Researcher: The target is an anti-sigma factor antagonist: MSQTMSGIDPRSTPHPTEHTVGETTVVELRGEIDIFTAPPLAARLDALTAALHPDLVLDLRSTAFIDCTGLGVLCRARNRTEARYGRLRLVTDSAGFRRILRAVGLAGVFELHSSLNEALAGTPAAVATG

The starting design is a 67-residue minibinder: DEEREFARMALRIALVVLEDQGDEEKAEFVRKALEELDGKSPQEIRELMRELLEKFGARAFRFRFNQ

Predicted starting complex, target first:
């Protein structure tokens, strides 16, 4: 599995893809989520969380790296979604990512699912009491 | 404030990354930096983070998925 590291590489291009499943917008995040890629991603997530009741899934299964700036982008999207009575879910099965979230004080902040199907089939039981 | 909280988050990410890599010498340095962080001025925090980036490289401050 050799990658061409010289010049521009499609794997290093951080263009997220989006699609809709029912009322949910799924954003697939690929490559690196860092200071270089964060501004356009944040702008797009701001747009997706501008109306009331945003319904988002951020799919991190194709994400290669995330740093503190990238976590900030996720936190901003979550805060905007919560302020607008929406739902934000992250998809990843990375135990290491769960450790990162715990280490930085974000345990329990994000609704995490190990697969896209689980995220889309998830019941609103936790939010039904509110 | 925000600068201290950003540094704290970056250091905590670095600690997880370095522990996962088995780099105990650098991990210990980061643990000590975290213990001392609240006693530092904003200028001292900026200097610490610059030093860490120079010595450890930017890769120490990013988490790699797929593990």

Where do they meet?

Modeller: The binder's first helix lies against target C68, L71, I100, A103 and V104, while its C-terminal loop runs alongside target residues 63 to 67. All structures and binding outcomes here are computed predictions, not measurements.

Researcher: Binder R64 rests against target F65. How does R64->Q affect recognition?

Modeller: Predicted recognition is essentially the same, so the starting sequence remains the working design. Glutamine keeps that contact, suggesting the charge is dispensable.

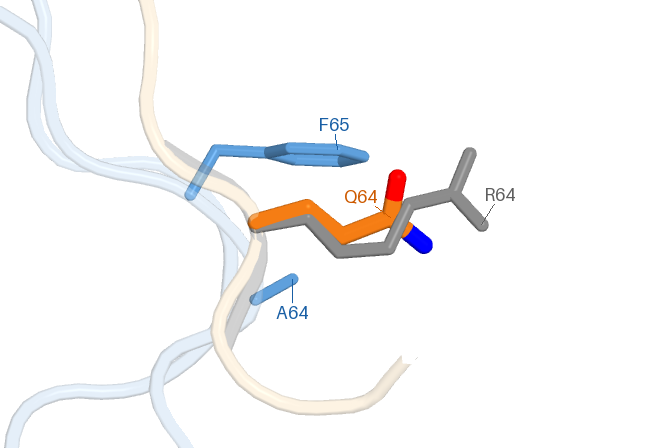
R64->Q beside target A64 and F65, with the old side chain gray, the new one orange and target residues blue. The close-ups each come from a single predicted structure, whose polar contacts are dashed; the text counts only contacts that most of the models share.

Researcher: Binder F63 touches target I66, G96, F97 and I100, and shares a backbone hydrogen bond with I66. Will F63->L engage the target more strongly?

Modeller: No, far less strongly in the prediction, with no reliable placement of the binder. Leucine may be too small to replace the ring.

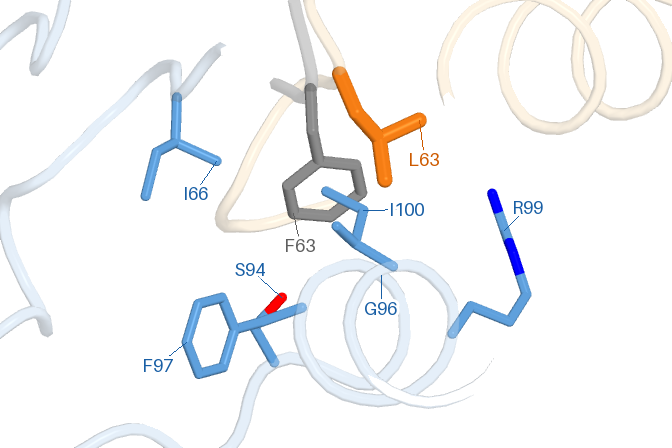
F63->L near target I66, G96, F97 and I100.

Researcher: Binder A10 only grazes target C68. Is the A10->V variant predicted to be the better binder?

Modeller: No, much worse. Valine presses against C68, and binder F65 picks up target S94. The branched side chain may crowd a close fit and shift the binder.

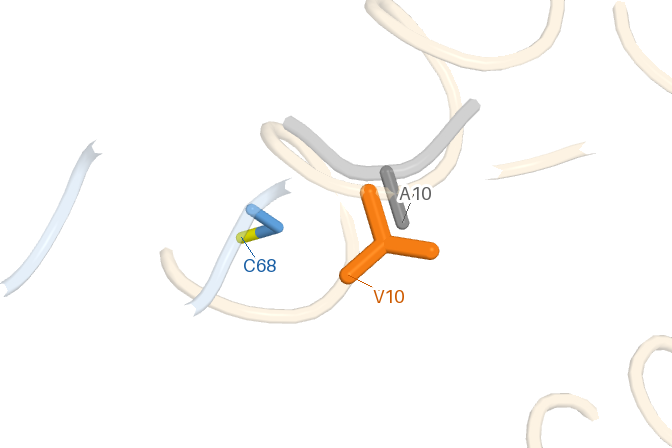
A10->V beside target C68.

Researcher: What does F63->M, replacing the ring against target F97 and I100, do to recognition?

Modeller: Predicted recognition suffers badly, and the binder's position becomes uncertain. A flexible hydrophobic chain seems a poor substitute for a flat ring.

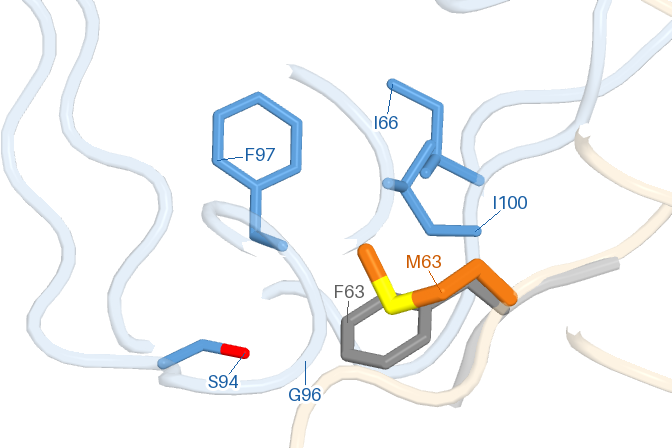
F63->M near target I66, F97 and I100.

Researcher: Binder V16 sits against target I100. Will V16->L strengthen engagement?

Modeller: No, modelled engagement is far weaker. Leucine touches target A103 instead. Binder F63 loses target I66 and F97 packing, while binder F65 loses target L60 and hydrogen-bonds to S94. The longer side chain probably disturbs the fit.

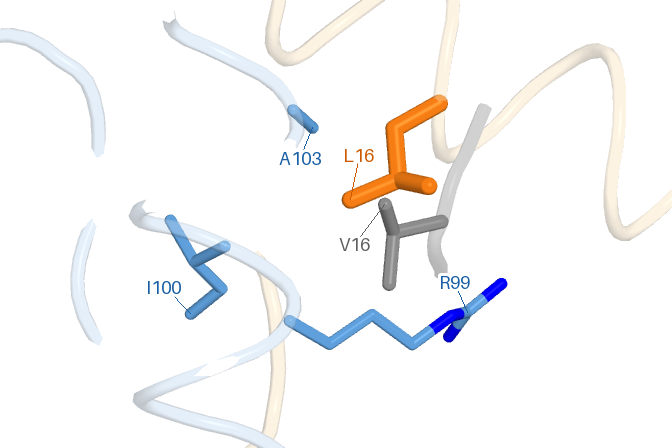
V16->L near target R99, I100 and A103.

Researcher: Is F63->Y, in the pocket lined by target G96, F97 and I100, predicted to bind better?

Modeller: No, comparably, so phenylalanine stays. Tyrosine keeps the contacts and adds hydrogen bonds to target S94 and the F97 backbone. These may only repay the cost of taking its hydroxyl out of water.

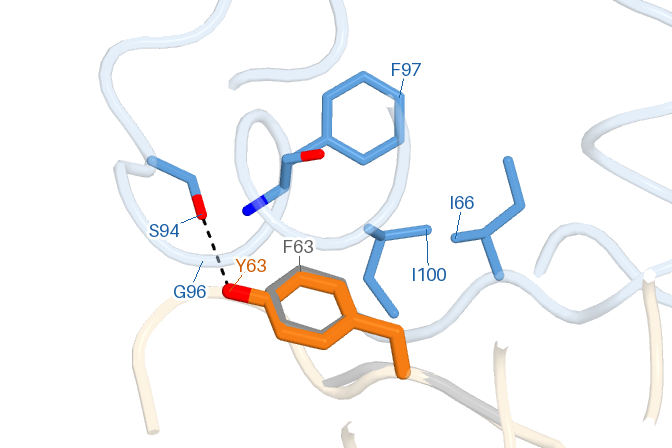
F63->Y near target S94, G96 and F97.

Researcher: And recognition with F63->N, in that same pocket?

Modeller: It is predicted to suffer greatly, with no dependable pose. A small polar amide likely leaves the hydrophobic pocket underfilled.

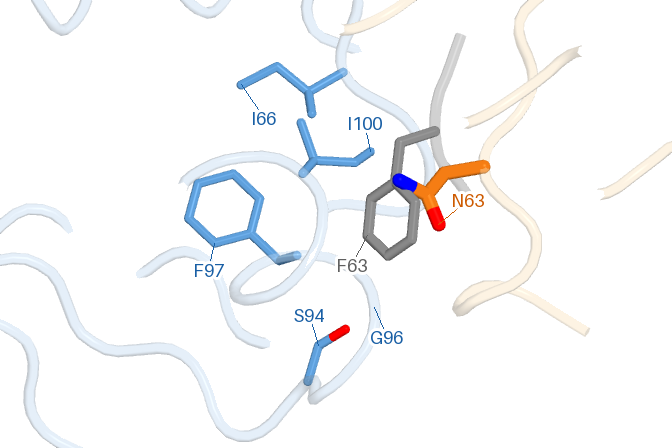
F63->N near target I66, F97 and I100.

Researcher: Binder R62 forms a salt bridge with target E32 and touches target F65 and D67. Will R62->F engage more strongly?

Modeller: No, the prediction is much weaker. The ring contacts target D34, F65 and D67, but the salt bridge is gone. This acidic patch appears to prefer a positive charge.

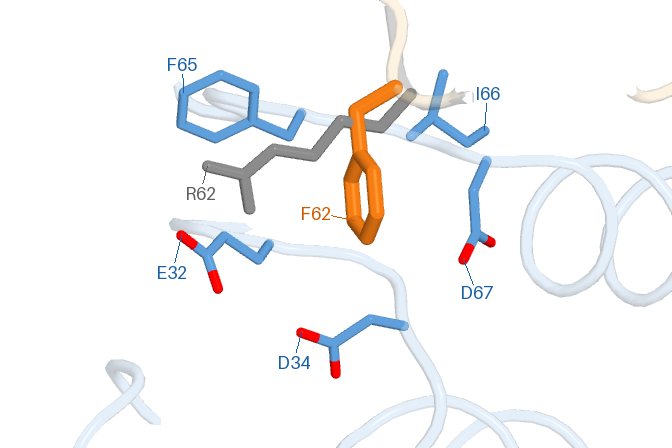
R62->F near target E32, D34, F65 and D67.

Researcher: Is F63->R, replacing the ring beside target I66 and F97, expected to bind better?

Modeller: No, far worse, without a trustworthy pose. Burying a charge among those hydrophobic residues is probably costly.

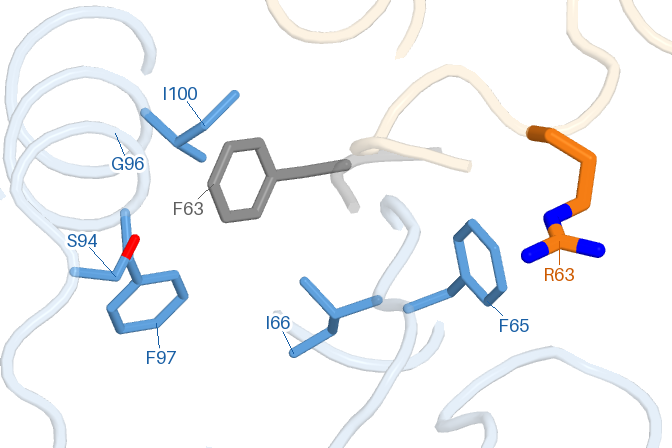
F63->R laid onto the working design's pose, near target I66, F97 and I100.

Researcher: Binder R64 touches target F65. Binder F65 contacts target L60, residues 63 to 66 and F97, and hydrogen-bonds to the A64 backbone. How does R64->V + F65->Y affect recognition?

Modeller: Predicted recognition falls sharply, and no clear pose emerges. The hydroxyl might fit poorly, or valine might disturb the loop, but their effects cannot be separated.

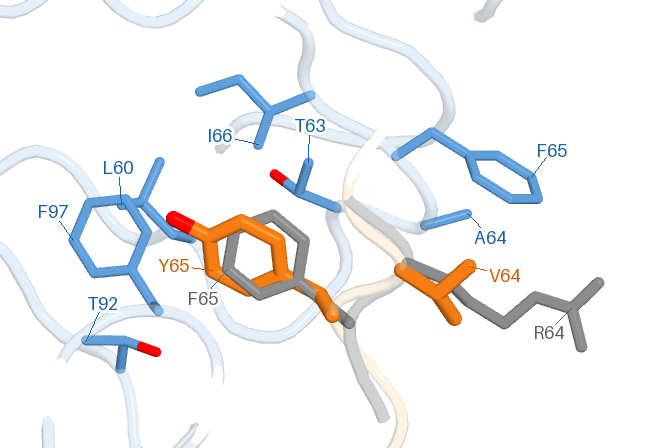
R64->V + F65->Y near target L60, A64, F65 and F97.

Researcher: Binder Q67 has no lasting target contact. Will Q67->F strengthen engagement?

Modeller: No, computed engagement is much weaker and the placement unreliable. The contacts offer no explanation.

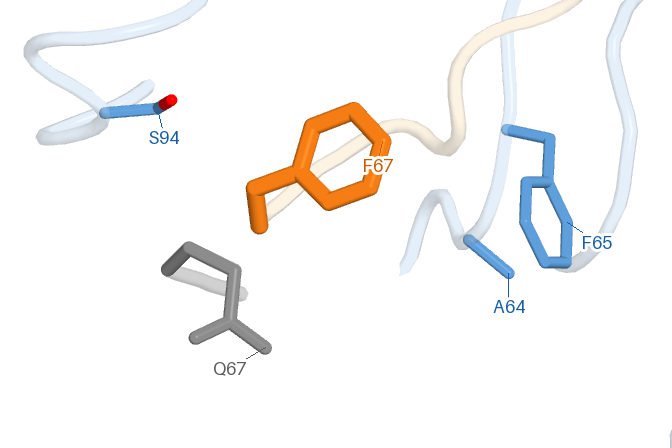
Q67->F laid onto the working design's pose, near target A64, F65 and S94.

Researcher: Binder A58, in the loop, also lacks a consistent contact. Is A58->R predicted to bind better?

Modeller: Yes, better, and it becomes the working design. Arginine forms a salt bridge with target D34 and lies against F36. Its length and charge likely let it use surface that alanine cannot reach.

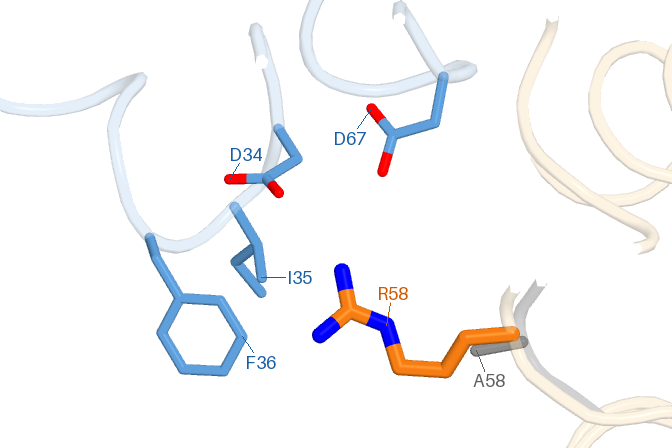
A58->R near target D34, F36 and D67.

Researcher: Binder R12 touches target A103 and V104, and binder F63 fills its pocket. What happens to recognition with R12->N + F63->I?

Modeller: It suffers heavily in the prediction. Asparagine keeps only V104. Isoleucine retains target I66 and I100 but loses G96 and F97, and binder R62 leaves target D67. Both smaller side chains cover less surface, so either could be responsible.

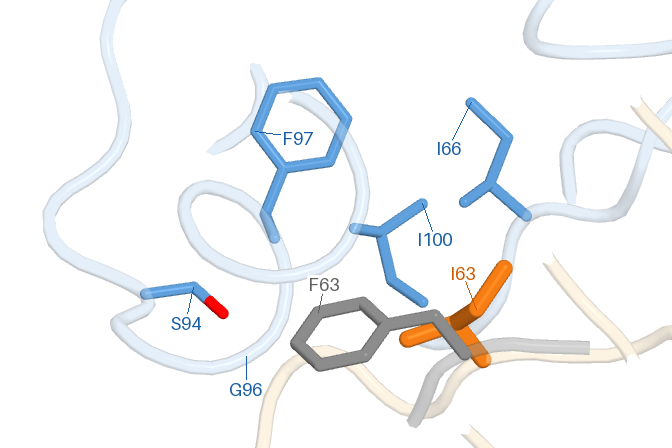
F63->I, from the paired substitution, near target I66, G96, F97 and I100.

Researcher: Binder F6 rests on target C68. Will F6->M engage more strongly?

Modeller: Yes, more strongly by prediction, so it joins R58 in the working design. Methionine keeps C68, and binder I13 gains target D67. A slimmer, flexible side chain may let the helix settle more snugly.

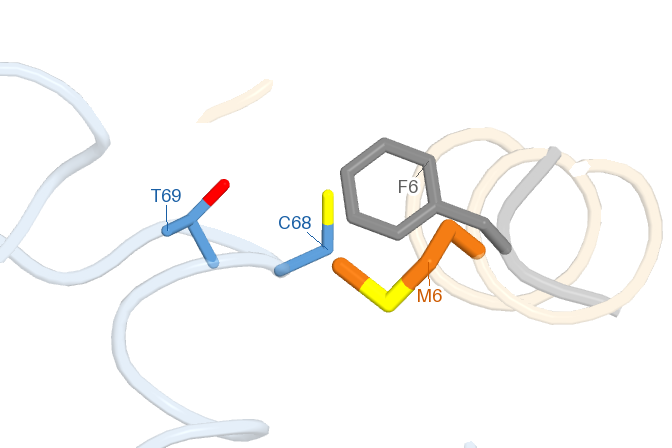
F6->M beside target C68 and T69.

Researcher: Binder E2 has no regular contact, while binder F65 nestles among target L60, I66 and F97. Is E2->Y + F65->I predicted to bind better?

Modeller: Yes, better, and both enter the working design. Y2 stays clear of the target. I65 keeps target T63, F97 and the A64 backbone bond, sheds its other packing, and hydrogen-bonds through its backbone to S94. Binder N66 now hydrogen-bonds to the target L60 and T63 backbones, although binder F63 loses target I66 and F97 packing. The loop may be reseating favorably, but neither substitution can be credited alone.

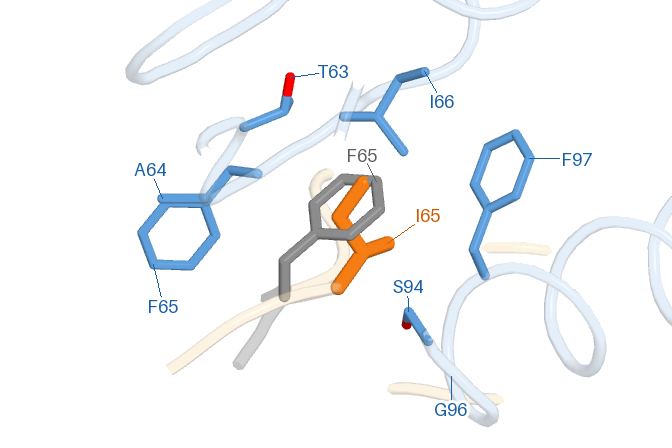
F65->I, from the paired substitution, near target T63, A64, S94 and F97.

Researcher: Binder F63 now touches target G96 and I100 and keeps its I66 backbone bond. How does F63->I alone affect recognition?

Modeller: Predicted recognition suffers greatly, so phenylalanine stays. Isoleucine contacts target I66 and I100 but misses G96, and binder I13 loses target D67 and I100. Despite minor new loop contacts, the ring's shape seems necessary.

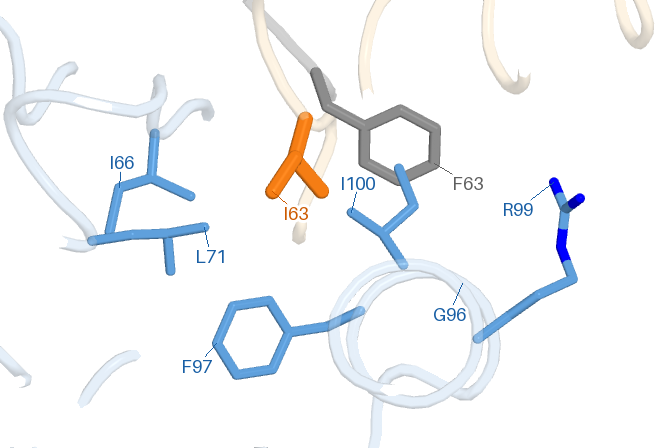
F63->I near target I66, G96 and I100.

Researcher: Which design is best overall?

Modeller: The one carrying E2->Y + F6->M + A58->R + F65->I, predicted to bind far better than the start, with a confidently modelled interface: DYEREMARMALRIALVVLEDQGDEEKAEFVRKALEELDGKSPQEIRELMRELLEKFGRRAFRFRINQ

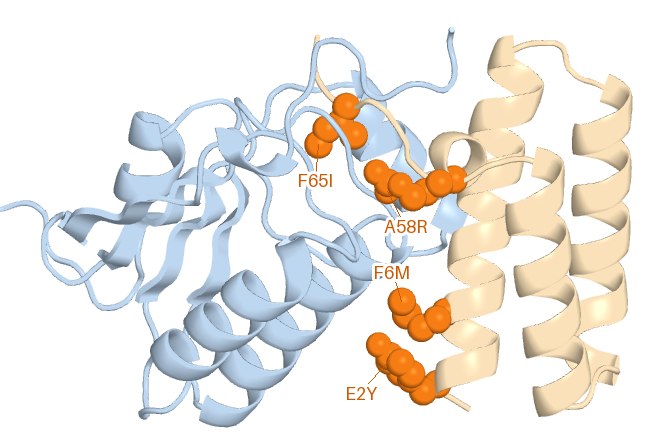
The final complex, target pale blue and binder pale orange, with side chains that differ from the start as orange spheres.

Researcher: What does this target want from a binder?

Modeller: The predictions favor an aromatic ring at binder position 63, phenylalanine or tyrosine, against target G96 and I100. Every nonaromatic replacement tried fares much worse. They favor arginines at binder 58 and 62, facing the acidic patch of target E32 and D34. They also favor a loop hydrogen-bonded along the target backbone, with isoleucine at binder 65 accepted alongside Y2, and arginine or glutamine at 64.

On the binder helix, methionine is preferred to phenylalanine at 6. M9, R12, I13 and V16 cover the hydrophobic surface spanning target C68, I100 and V104, and binder D20 pairs with target R99, though M9, I13 and D20 are untested. The predictions argue against enlarging binder A10 or V16, or placing phenylalanine at 62 or 67.